# Mutations at an antibody interface with ArdR

This site on the antirestriction protein ArdR poses a problem of mixed chemistry. A binder must pair with two closely spaced glutamates and accommodate a nearby arginine, while covering nonpolar helix surface and exposed tyrosines. All structures and binding effects described here are computed predictions, not experimental measurements.

Target sequence: MTQLIEALRATATRWRAGNQEHPGGVVLVWEGEVYGWKNELRDPESERPGTYAVDKAGVVFKAEGGDNYNGAKAWVAVDPDGR

Starting antibody Fv: VH: EVQLQQSGPELVQPGASVKISCKTSGYPFIILAIHWVKQSHGKSLEWIGGISSYNGSTSYKQSFKDKATLTVDKSSSTAYMELNSLTSEDSAVYYCATSASSYWGQGTLVTVSA VL: DILLTQSPAILSVSPGERVSFSCRASQSVRKFLHWFQQRINGSPRLLIEYASVLHSGIPSRFSGSGSGTDFTLTINSVESEDIADYYCQQFGFYPRTFGSGTKLEIK

Predicted starting complex, target first:
């Protein structure tokens, strides 16, 4: 879990360095690769279950519940020592 | 630079098995999923399955679930696909790719000769 | 499984012309569609991700549009190095599927 979170943070940080026109918000990551950005953590139904979002402070969220057709149900903070 | 380096071509007899490797460099392997794709001569691409490098979870296209076995080795940053009970219909080029398909291996030609 | 129908099967154009490739999905895949180029003897090369995002390192003459079921890849001024097969892939649902491809020929 800790290695996963550290890699997600590093990936998001690298993306932000090349995309400074998108400050703050969250960087969206699917299966290890950035595909988008949102100005704030919102609209889990726009994303698939299993999507990660990384905010500027390095907090990692996971899109949980739902399905690929309807999108996810919620953003859930990922505990570095848990899931 | 991210690279997926596949093992070399295989010439095998019917009934044999083959294990193809896909080594990742230049990107954190642990967060990737590795997907495998078949391309028969003169035909389009067909998704075989994918595997999470983090926890080894797999998914397979139904037609391949008894043909292919996907594994990963985190210590070598390498994904593997084993194809069993080979027939001439398994002759193809096999690719590995990252989940977003941003990066593809160079392909591994498998030729099953009678 | 989601069927991707690419049309036409072959496009034949002159250098410098604008060309468009069509991909139609049998059900909505929302934005989860990629476009690939495959030159003879080459691996697939990602051109457009998530229907419309130009992949890093791909020339700006390539663009993508569409969402849901109807998707278009466009080359605004074809060059001789663009001779290749072009595929769409949906990755929103398992199994992931590819279109049958469109071959681009240069006159």

Numbering is sequential along each chain. Each mutant is compared with the baseline, the best design up to that point.

## Heavy-chain Thr98Arg

Heavy-chain Thr98 rests against target Glu33. With arginine here, the mutant ranks about level with the baseline and is set aside. Arg98 forms a salt bridge with Glu33, but heavy-chain Ser99 and Ala100 lose hydrogen bonds to target Glu31 and Glu33, respectively, which probably cancels the gain.

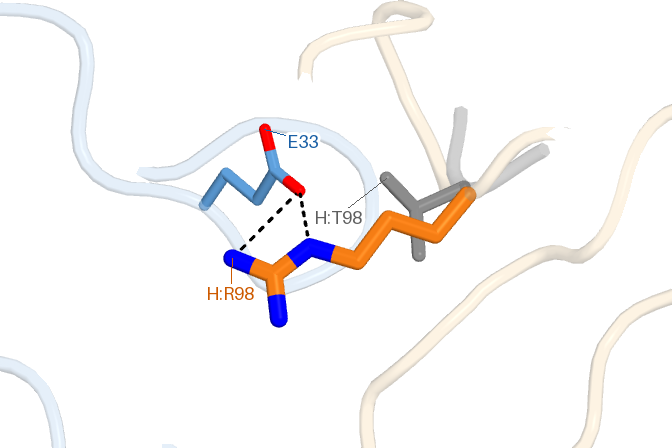
Heavy-chain Thr98Arg beside target Glu33, with the old side chain gray, the new one orange and target residues blue. Here and below, any dashes link polar atoms that lie close in one sampled model; a bond that most other predictions lack is treated as absent in the text.

## Light-chain Lys31Asn

Light-chain Lys31 forms a salt bridge with target Glu47. Substituting asparagine leaves the ranking essentially unchanged, and lysine stays. Asn31 has no stable target contact, while light-chain Tyr50 gains a hydrogen bond to target Arg48. The bridge may be worth little, or the new bond may compensate.

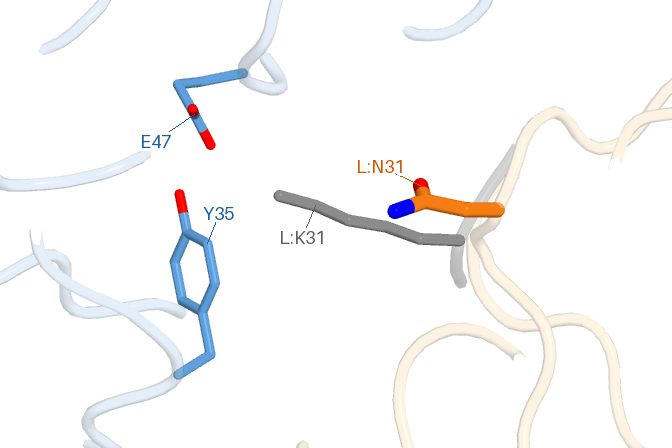
Light-chain Lys31Asn with target Tyr35 and Glu47.

## Light-chain Phe32Tyr

Light-chain Phe32 lies against target Arg48. The tyrosine mutant ranks higher and becomes the baseline. Tyr32 makes the same contact with no new hydrogen bond, so the contacts leave the gain unexplained. A more polar ring may simply suit the charged surroundings.

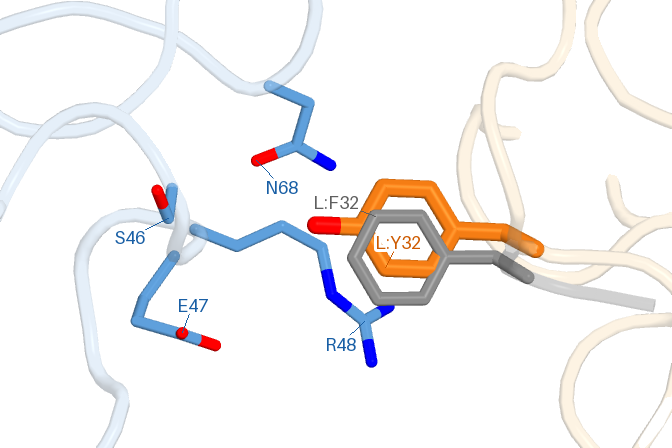
Light-chain Phe32Tyr with target Ser46, Glu47, Arg48 and Asn68.

## Heavy-chain Tyr27Phe

Heavy-chain Tyr27 covers target Gly32 and hydrogen-bonds to its backbone. Removing the hydroxyl gives a lower-ranking mutant, so tyrosine remains. Phe27 touches Gly32 and Glu33 but cannot make the hydrogen bond, which is the likely cost.

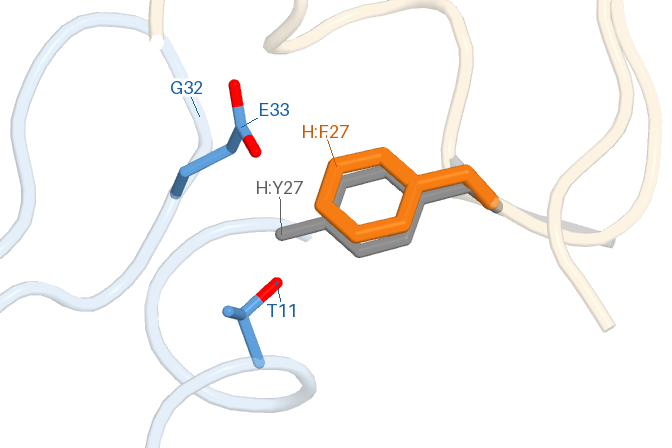
Heavy-chain Tyr27Phe with target Thr11, Gly32 and Glu33.

## Light-chain Arg30Gly + Phe93His

Light-chain Arg30 hydrogen-bonds to the backbone of target Glu45 and Asn68 and leans on Tyr69. Light-chain Phe93 contacts Asn68 and Tyr69. The double mutant ranks far lower and is discarded. No reliable binding arrangement is predicted. Weakening two contacts with the same target loop may be responsible, but the mutations cannot be judged separately.

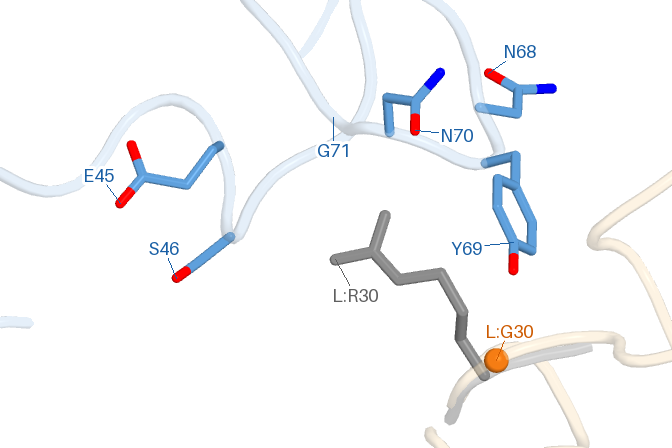
Light-chain Arg30Gly with target Glu45, Asn68, Tyr69 and neighbouring residues.

## Light-chain Gly92Leu

Light-chain Gly92 hydrogen-bonds through its backbone to target Asn68. Leucine ranks much the same and is not adopted here. It keeps that bond and packs against Arg48 and Asn68, while light-chain Tyr32 gains a hydrogen bond to the Arg48 backbone. Why these additions bring no benefit is unclear.

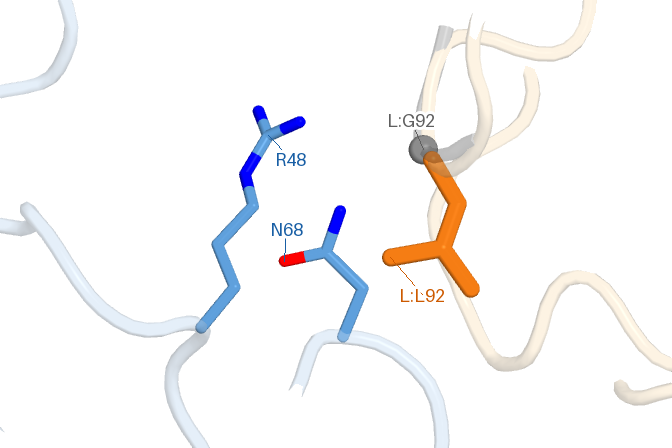
Light-chain Gly92Leu with target Arg48 and Asn68.

## Heavy-chain Tyr54Ser + light-chain Tyr50Thr

Heavy-chain Tyr54 hydrogen-bonds to the backbone of target Met1 and covers Leu4, while light-chain Tyr50 meets target Tyr35. Together the mutations rank lower, and neither is kept. Ser54 has no lasting target contact and Thr50 only grazes Tyr35. Lost aromatic packing is a plausible cause, though each position's share is unknown.

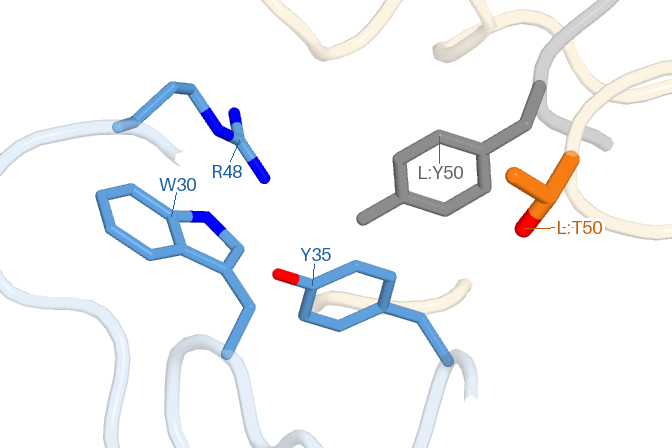
Light-chain Tyr50Thr with target Trp30, Tyr35 and Arg48.

## Heavy-chain Ala33Val + Ser99Gly

Heavy-chain Ala33 and Ser99 both touch target Glu31. Ser99 also hydrogen-bonds to it and, through its backbone, to Glu33. This pair ranks higher, and both mutations enter the baseline. Val33 stays against Glu31, while Gly99 retains only the backbone bond. Valine may fill space better, or glycine may relieve crowding, but neither is tested alone.

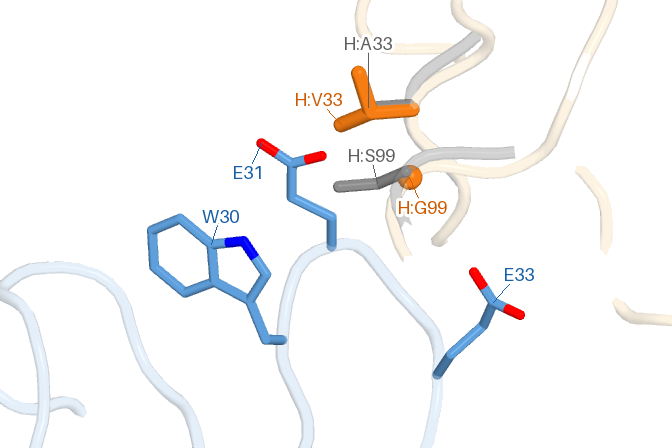
Heavy-chain Ala33Val + Ser99Gly with target Trp30, Glu31 and Glu33.

## Heavy-chain Pro28Lys + Tyr54Ile

Heavy-chain Pro28 brushes target Ala7, Thr11 and Arg14. Heavy-chain Tyr54 contacts Met1 and Leu4 and bonds to the Met1 backbone. The mutant ranks far below the baseline and is dropped. Its placement on the target is too uncertain to assign contacts. Lysine near Arg14, loss of proline's rigidity or the branched isoleucine could each contribute.

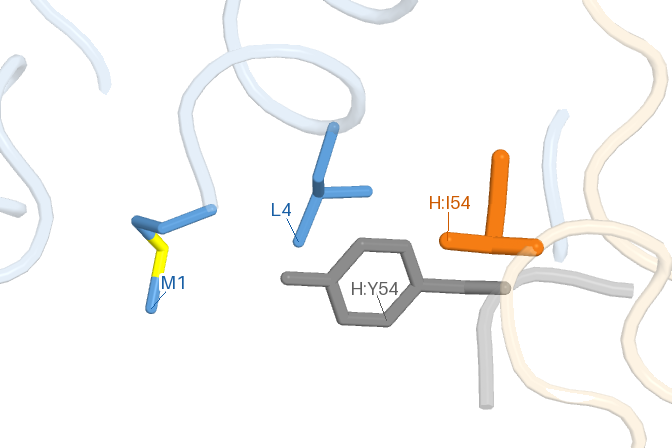
Heavy-chain Tyr54Ile with target Met1 and Leu4.

## Heavy-chain Tyr54Lys

Here heavy-chain Tyr54, which sits against target Met1 and Leu4, changes alone. Lysine ranks lower and is rejected. It still reaches Leu4 but loses both the packing and the hydrogen bond with Met1. A positive charge may also be unwelcome near the target's amino terminus.

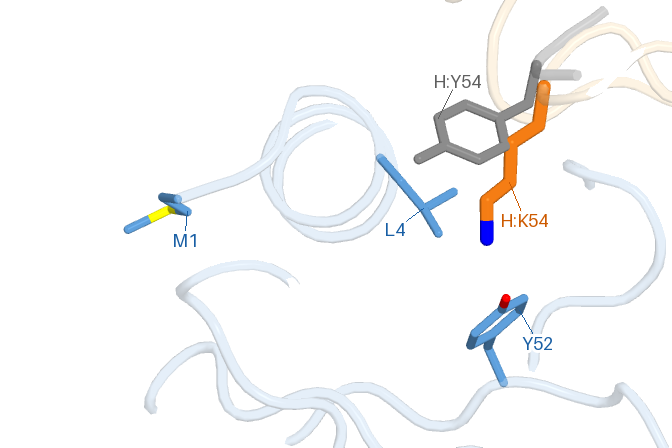
Heavy-chain Tyr54Lys with target Met1, Leu4 and Tyr52.

## Light-chain Gly92Leu with heavy-chain Val33 and Gly99

Light-chain Gly92, still backbone-bonded to target Asn68, again becomes leucine. This time the mutant ranks higher and is carried forward. Leu92 keeps the bond and packs against Tyr69 as well as Arg48 and Asn68. Light-chain Tyr94 gains a hydrogen bond to target Glu31 and heavy-chain Pro28 settles against Ala7, although light-chain Arg30 and Phe93 lose their Asn68 contacts. The intervening heavy-chain mutations may allow a fit that makes better use of leucine.

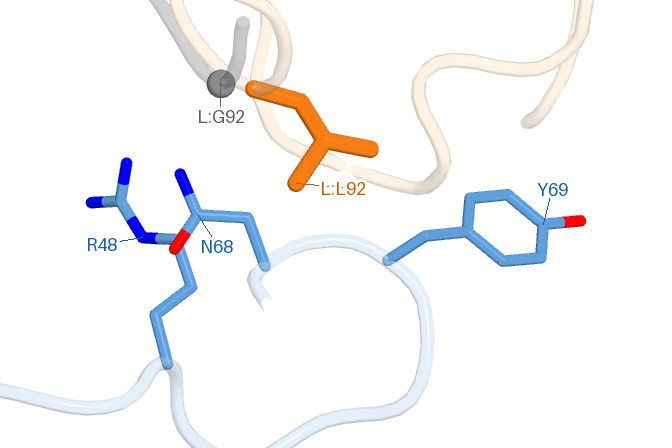
Light-chain Gly92Leu with target Arg48, Asn68 and Tyr69.

## Light-chain Arg30Lys

Light-chain Arg30 now lies along target Tyr69 and hydrogen-bonds to its backbone. Lysine ranks higher, giving a new baseline. Lys30 preserves both interactions, and heavy-chain Pro28 loses its packing with target Ala7. The contacts do not account for the gain, though the smaller charged group may fit this loop more easily.

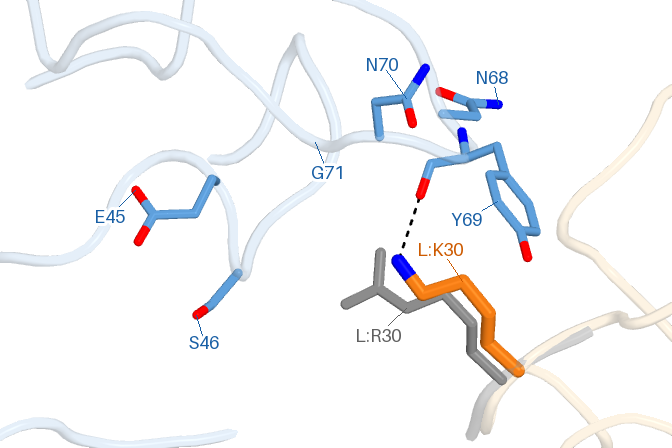
Light-chain Arg30Lys with target Glu45, Asn68, Tyr69 and neighbouring residues.

## Heavy-chain Tyr54Asp

Aspartate replaces heavy-chain Tyr54, which still contacts target Met1 and Leu4. The ranking hardly moves, and tyrosine is retained. Asp54 only skims Leu4, while heavy-chain Ile30 gains packing there. The ring therefore appears replaceable. Ile30 may compensate, and a negative charge may suit the amino terminus better than lysine does.

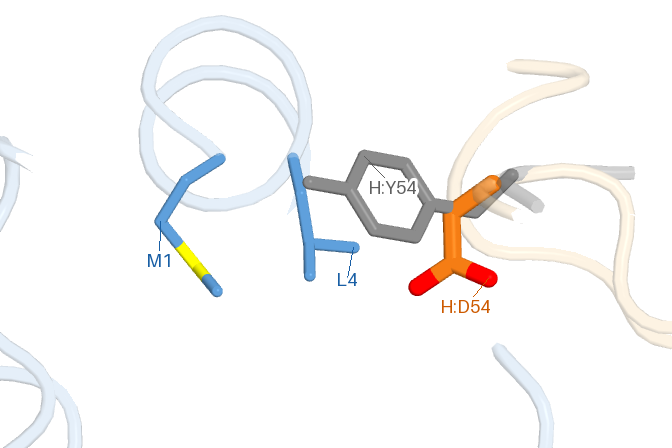
Heavy-chain Tyr54Asp with target Met1 and Leu4.

## Heavy-chain Gly99Asp

Heavy-chain Gly99 is in light contact with target Glu31 and Glu33. With aspartate, the mutant ranks far lower and is not kept. The prediction yields no trustworthy complex. A carboxylate beside two glutamates probably brings both repulsion and crowding, which neutral serine and glycine largely avoid.

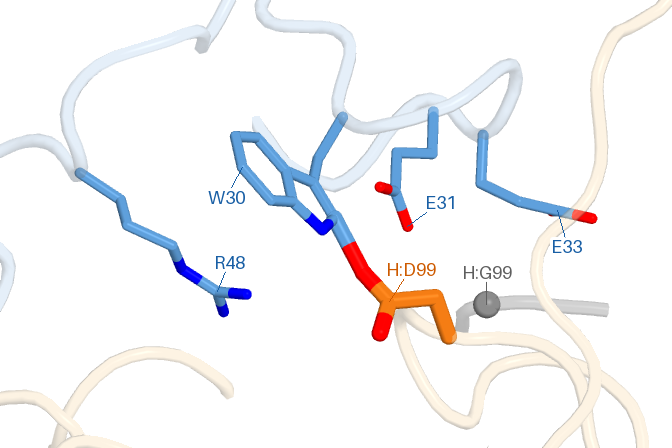
Heavy-chain Gly99Asp with target Trp30, Glu31, Glu33 and Arg48.

## Light-chain Phe93Ser

In this baseline, light-chain Phe93 makes only marginal contact with target Tyr69. Serine ranks neither clearly higher nor lower, so phenylalanine stays. Ser93 has no persistent target contact, and heavy-chain Pro28 returns to target Ala7. With light-chain Leu92 covering Tyr69, the ring probably adds little.

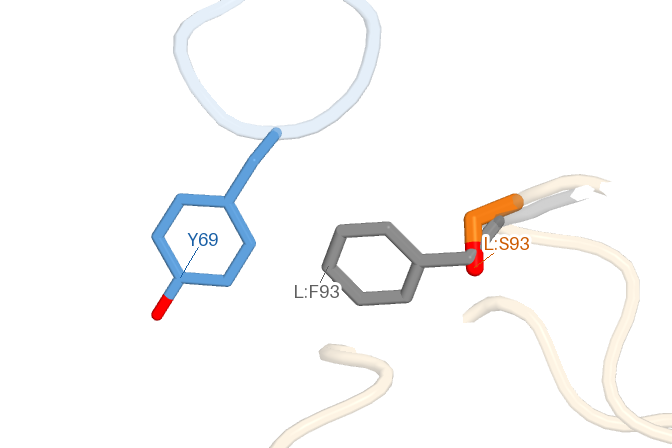
Light-chain Phe93Ser with target Tyr69.

## Final design

The best design carries heavy-chain Ala33Val + Ser99Gly and light-chain Arg30Lys + Phe32Tyr + Gly92Leu. It ranks far higher than the start, and its interface is predicted with confidence.

Final sequence: VH: EVQLQQSGPELVQPGASVKISCKTSGYPFIILVIHWVKQSHGKSLEWIGGISSYNGSTSYKQSFKDKATLTVDKSSSTAYMELNSLTSEDSAVYYCATGASSYWGQGTLVTVSA VL: DILLTQSPAILSVSPGERVSFSCRASQSVKKYLHWFQQRINGSPRLLIEYASVLHSGIPSRFSGSGSGTDFTLTINSVESEDIADYYCQQFLFYPRTFGSGTKLEIK

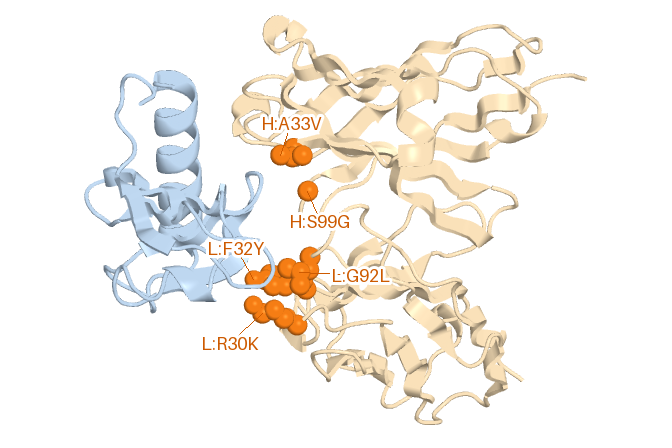
The final complex, with the target pale blue, the binder pale orange and side chains that differ from the start as orange spheres.

## What the predictions favor against ArdR

Around the target's glutamates, the predictions favor hydrogen-bond donors and compact neighbours. Glu31 pairs with heavy-chain His35 and light-chain Tyr94 and Arg96, while Glu33 bonds to heavy-chain Thr98, Ser102 and the Ala100 backbone. Heavy-chain Val33 and Gly99 are favored as a pair. An acid at heavy-chain 99 is strongly disfavored, and arginine at 98 adds nothing overall.

On the target's Arg48, Asn68 and Tyr69, the preferred light-chain set is Lys30, Tyr32, Phe91 and, given the heavy-chain pair, Leu92. These combine packing with hydrogen bonds involving backbone atoms. Light-chain positions 31 and 93 each tolerate a small polar residue.

Heavy-chain Ile30 and Ile31 cover the target's amino-terminal helix, light-chain Tyr50 meets Tyr35, and heavy-chain Tyr27 is best left with its hydroxyl for Gly32. Heavy-chain position 54 accepts tyrosine or aspartate, whereas lysine is disfavored. The three double mutations that remove an aromatic contact all rank lower and are best avoided, although the responsible residues remain unresolved.